Engineer: The target is a MazG-like family protein from Clostridium, possibly just one domain of it: MENNQDLKIMVDDIEMLLDGILLSGVSVTLGGTLREVNRLAVSCDKFGLKEGASMLFKLEEALKMKRHSLNFDLDEVVKILAVLGSYVSLIKDKMKKL

The starting nanobody, numbered sequentially along its chain, is: QVQLQESGGGLVQAGGSLRLSCAVSGITVSELVSYWYRQAPGKQRELVAIIFIPDRKVYADSAKGRFTISRDNTKNTVYLQMDNLKPEDTAVYYCNAIKNDVRYWGQGTQVTVSS

Analyst: All structures and binding effects here come from computation, not from measurement.

Engineer: What does V58L+N100G, in the binder's CDR2 and CDR3, do?

Analyst: It is predicted to be strongly beneficial and becomes the template. Val58 lies against the target's Asp19 and Leu22, and the longer leucine also reaches Leu23. Binder position 100 goes from no stable contact to grazing the target's Val83. The added hydrophobic contact may explain the gain, but this variant cannot separate the mutations.

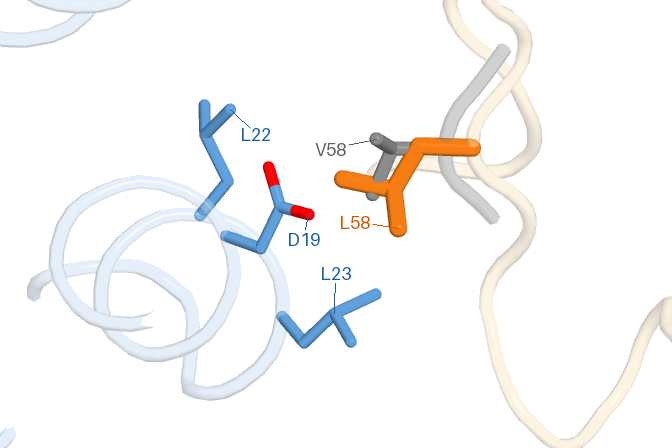
V58L beside target Asp19, Leu22 and Leu23, with the old side chain gray, the new one orange and target residues blue. The close-ups each come from a single predicted structure, whose polar contacts are dashed; the text goes by what most predictions agree on, which may be fewer bonds.

Engineer: And D101N, in CDR3?

Analyst: That mutation is predicted to be very harmful. Asp101 forms a backbone hydrogen bond and a salt bridge with the target's Lys79. Asparagine, similar in shape but uncharged, keeps only the hydrogen bond, so the charge probably matters.

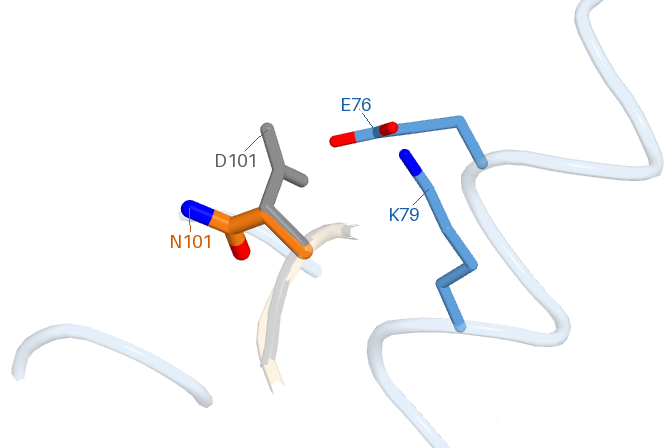
D101N with target Glu76 and Lys79.

Engineer: How does I53N+L58A fare, both in CDR2?

Analyst: The pair is predicted to be highly deleterious. Ile53 rests against the target's Ser86 and makes a backbone hydrogen bond with it, while Leu58 covers the patch around Leu22. Both mutations remove hydrophobic surface, but the variant has no reliable placement, so its contacts are unknown.

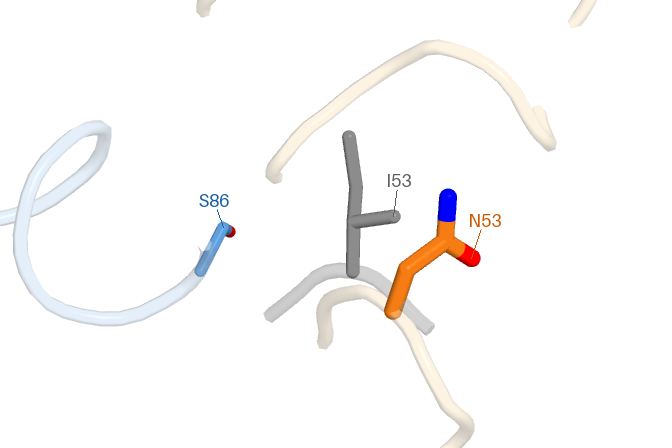
I53N near target Ser86, with the variant overlaid on the template's pose.

Engineer: What about R56Y+D101Y?

Analyst: This is predicted to be very harmful, and the binding arrangement becomes uncertain. Arg56 in CDR2 pairs with the target's acidic Glu15 and Asp19, and Asp101 with its basic Lys79. Tyrosines cannot form those salt bridges, which plausibly explains the loss.

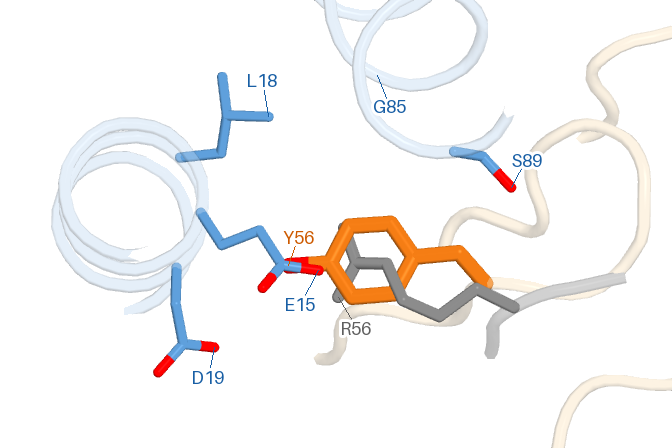
R56Y among target Glu15, Leu18, Asp19, Gly85 and Ser89.

Engineer: And L58A alone?

Analyst: By itself it is predicted to be strongly deleterious. Alanine only skims the target's Asp19 and Leu22 and misses Leu23, suggesting that this spot needs more hydrophobic bulk. It also means the earlier pair tells us little about I53N.

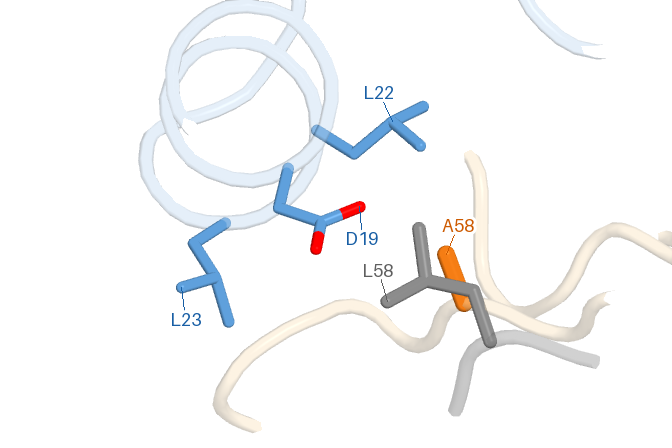
L58A facing target Asp19, Leu22 and Leu23.

Engineer: What happens with Y35M, at CDR1?

Analyst: It is predicted to be helpful, so the template now includes it. Tyr35 sits against the target's Val78, which methionine hardly reaches. Elsewhere, binder Phe52 gains contact with target Leu22, and binder Arg103 with Val78, although binder Arg45 loses its salt bridge to Asp75. Perhaps the slimmer, flexible side chain lets its neighbors settle better.

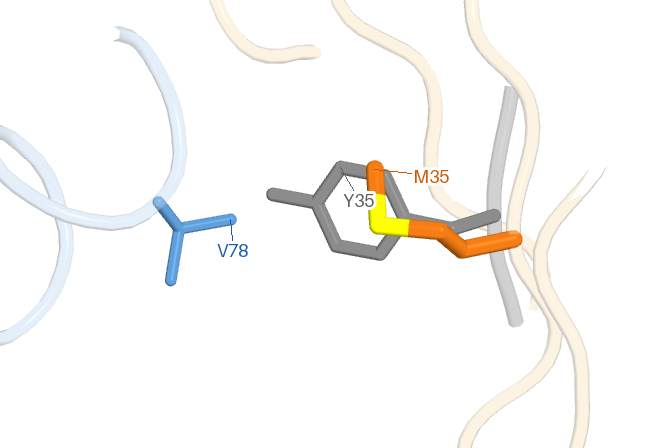
Y35M next to target Val78.

Engineer: How about L58V+R103L, in CDR2 and CDR3?

Analyst: Together they are predicted to be harmful. Valine keeps the target's Asp19 and Leu23 but loses Leu22. Arg103 forms a salt bridge with target Asp75 and lies along Val78 and Lys79; leucine touches Asp75 and Lys79 but has no charge to offer. Either loss could be responsible.

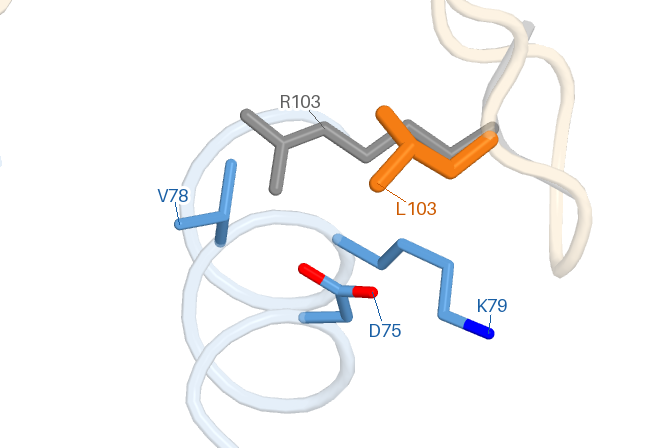
R103L with target Asp75, Val78 and Lys79.

Engineer: What does F52L do in CDR2?

Analyst: It is predicted to be severely deleterious, leaving no trustworthy model of the complex. Phe52 lies against the target's Leu18, Leu22 and Gly85. Glycine has no side chain, so it leaves room on a helix that a broad ring may fill better than leucine.

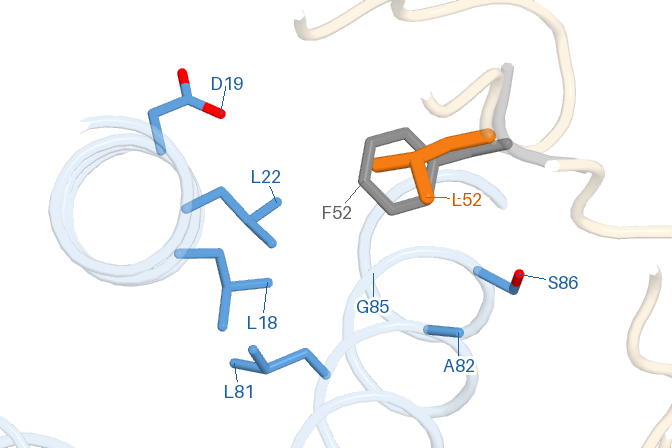
F52L amid target Leu18, Asp19, Leu22, Leu81, Ala82, Gly85 and Ser86.

Engineer: And F52Q+D101E?

Analyst: This variant is also predicted to be very harmful, with an unresolved placement. Glutamine puts a polar group where the ring meets the target's leucines. Glutamate keeps the charge of Asp101, which hydrogen-bonds to target Lys79, but is longer. Its own effect cannot be separated out.

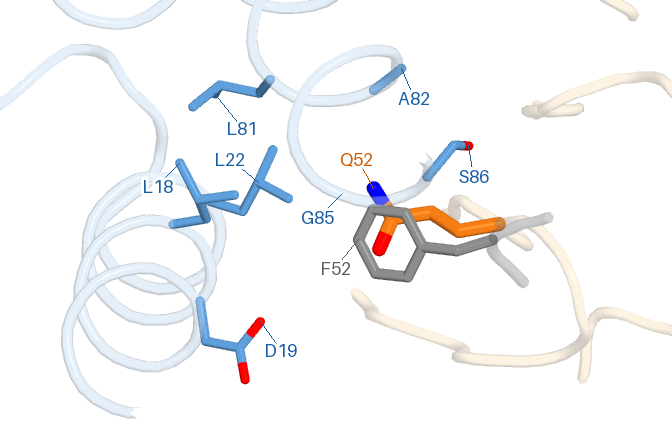
F52Q with target Leu18, Asp19, Leu22, Leu81, Ala82, Gly85 and Ser86.

Engineer: What about I98L, in CDR3?

Analyst: That swap is predicted to be strongly deleterious. Ile98 nestles against the target's Val78, Lys79 and Ala82, whereas leucine retains only Lys79. The side chains have the same size and branch at different points, so shape seems decisive.

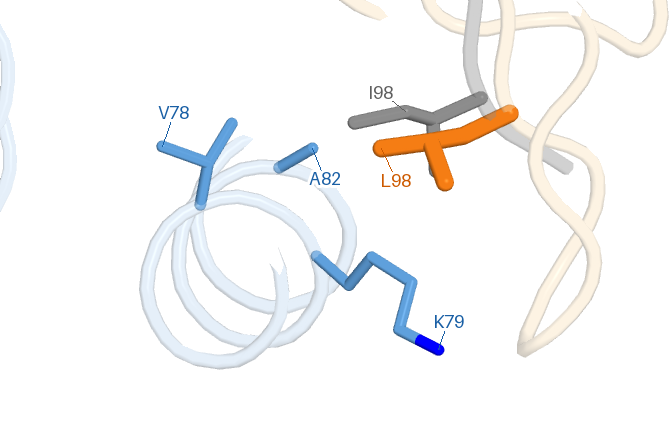
I98L beside target Val78, Lys79 and Ala82.

Engineer: How does P54L+R56L in CDR2 turn out?

Analyst: The combination is predicted to be very harmful. Leu54 makes fuller contact with the target's Ser89 and Asp93 than proline does, and adds Leu90. Leu56 still touches target Glu15, but the salt bridges to Glu15 and Asp19 disappear. Binder Phe52 also loses its leucine partners, and Ile53 its hydrogen bond. The new contacts apparently cannot make up for all this.

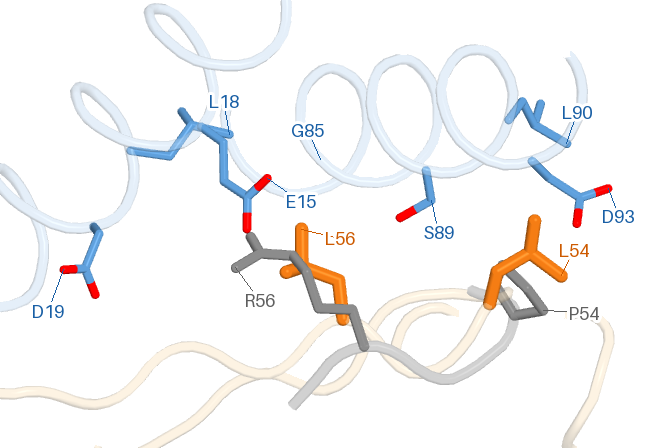
P54L+R56L with target Glu15, Leu18, Asp19, Gly85, Ser89, Leu90 and Asp93.

Engineer: And K99R+G100N, in CDR3?

Analyst: These mutations are predicted to be neutral, and the template stays as it is. Neither lysine nor arginine at 99 holds a contact, and either residue at 100 just brushes the target's Lys79 and Val83. Since Asn100 returns at no evident cost, V58L is the likelier source of the first gain.

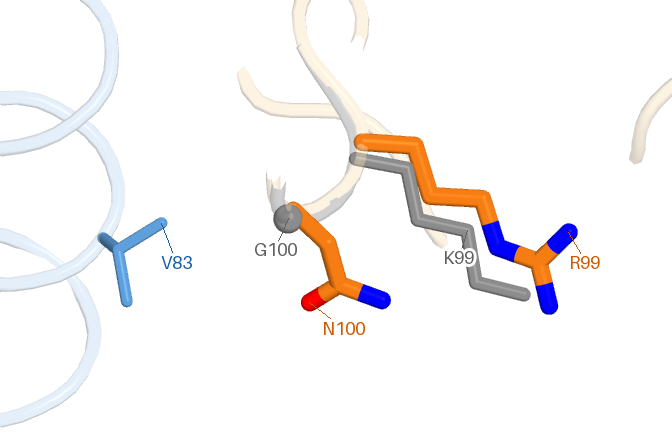
K99R+G100N with target Val83.

Engineer: What does I98Y+R103L do?

Analyst: It is predicted to be highly deleterious. Tyrosine meets the same target residues as isoleucine: Val78, Lys79 and Ala82. However, Leu103 has no lasting contact, so the bridge to target Asp75 is gone, and binder Asp101 loses its hydrogen bond to Lys79. The bulky ring may displace the loop, though the lost charge could also account for the result.

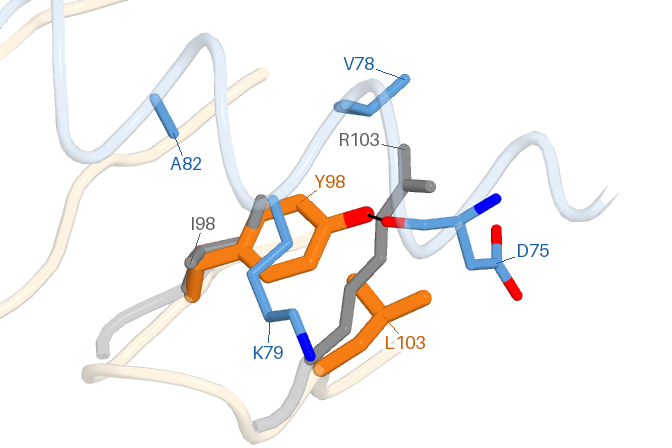
I98Y+R103L with target Asp75, Val78, Lys79 and Ala82.

Engineer: What about F52H?

Analyst: Histidine there is predicted to be very harmful, and the binder cannot be placed with any certainty. It keeps an aromatic ring, but a smaller, polar one. Taken with the leucine and glutamine variants, this suggests that the target's Leu18, Leu22 and Gly85 favor a side chain both broad and hydrophobic.

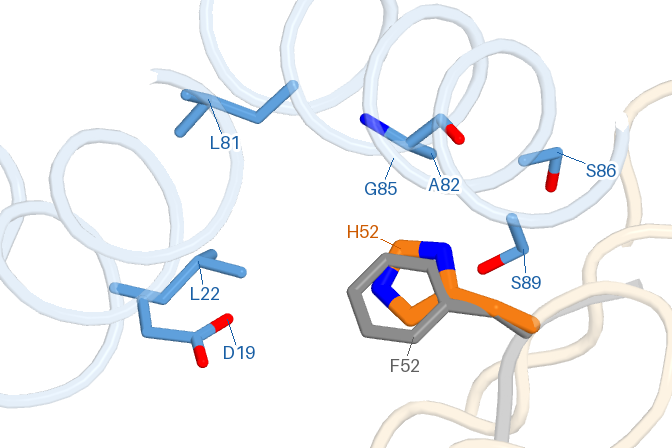
F52H among target Asp19, Leu22, Leu81, Ala82, Gly85, Ser86 and Ser89.

Engineer: And L58F+I98W?

Analyst: Those mutations are predicted to be strongly deleterious, with no dependable binding arrangement. They put large rings where aliphatic side chains fit against the target, around Leu22 and Ala82 respectively. Crowding at either site is a plausible cause.

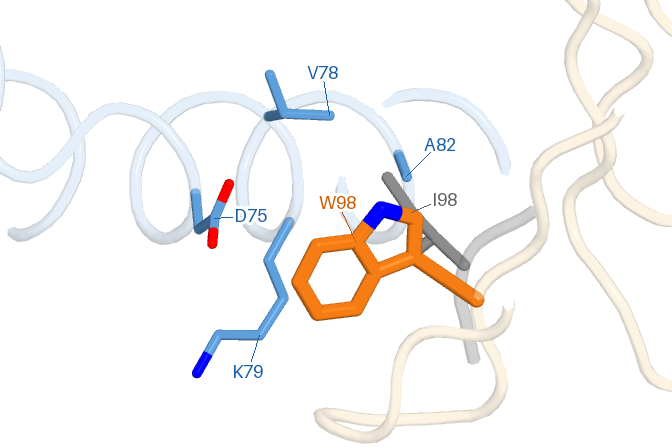
I98W with target Asp75, Val78, Lys79 and Ala82.

Engineer: How does D55G+V102D fare, in CDR2 and CDR3?

Analyst: It is predicted to be beneficial and becomes the template. Position 55 has no stable contact before or after, and 102 only grazes the target's Lys79 either way, so direct contacts do not explain the gain. Nearby, binder Phe52 trades target Leu18 for Ser86, and binder Pro54 settles against Ser86 and Ser89. Glycine may ease the CDR2 turn, and aspartate may suit the lysine's charge, but neither effect is isolated.

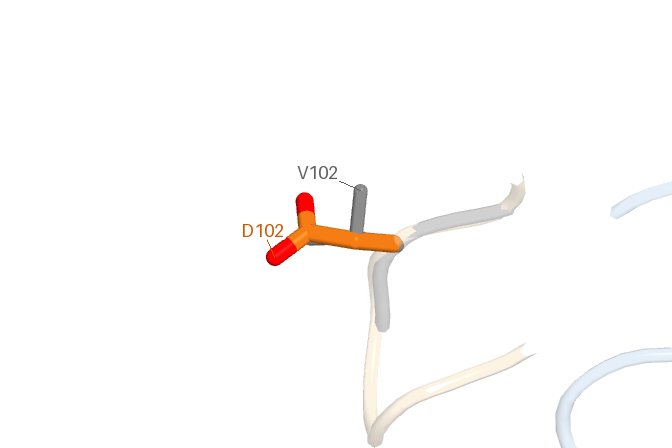
V102D, with no target residue close enough to be drawn.

Engineer: Which design is best overall?

Analyst: The one carrying Y35M+D55G+V58L+N100G+V102D, with a confidently modelled interface and a large predicted improvement over the start: QVQLQESGGGLVQAGGSLRLSCAVSGITVSELVSMWYRQAPGKQRELVAIIFIPGRKLYADSAKGRFTISRDNTKNTVYLQMDNLKPEDTAVYYCNAIKGDDRYWGQGTQVTVSS

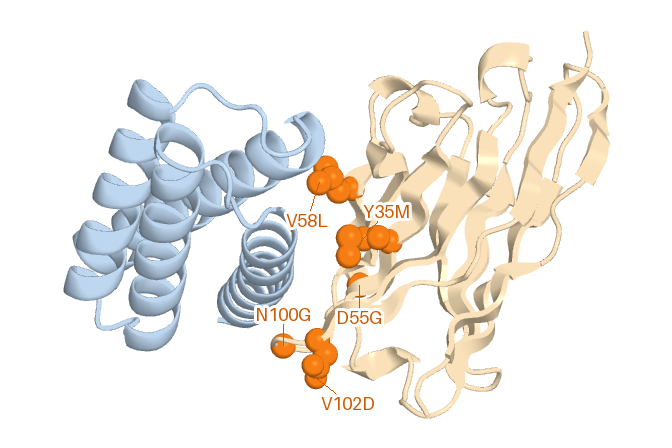
The whole final complex, with the target pale blue, the binder pale orange and side chains that differ from the start as orange spheres.

Engineer: What does this target want from a binder?

Analyst: The predictions favor a closely fitted hydrophobic center. That means binder Phe52 against target Leu22 and Gly85, Leu58 across Asp19, Leu22 and Leu23, and Ile98 against Val78, Lys79 and Ala82. Binder Ile53 and Pro54 extend the interface around target Ser86, and methionine is preferred to tyrosine at binder position 35.

They also favor complementary charges around that center: binder Arg56 for target Glu15 and Asp19, Arg103 for Asp75, and Asp101 near Lys79. The evidence for the arginines comes only from combined mutations. Binder positions 99 and 100 appear more tolerant.

The predictions argue against removing those charges, making position 52 smaller or polar, cutting 58 back to alanine, and reshaping 98, even to leucine. Larger rings at 58 and 98 also look unfavorable, though they appear only alongside other mutations.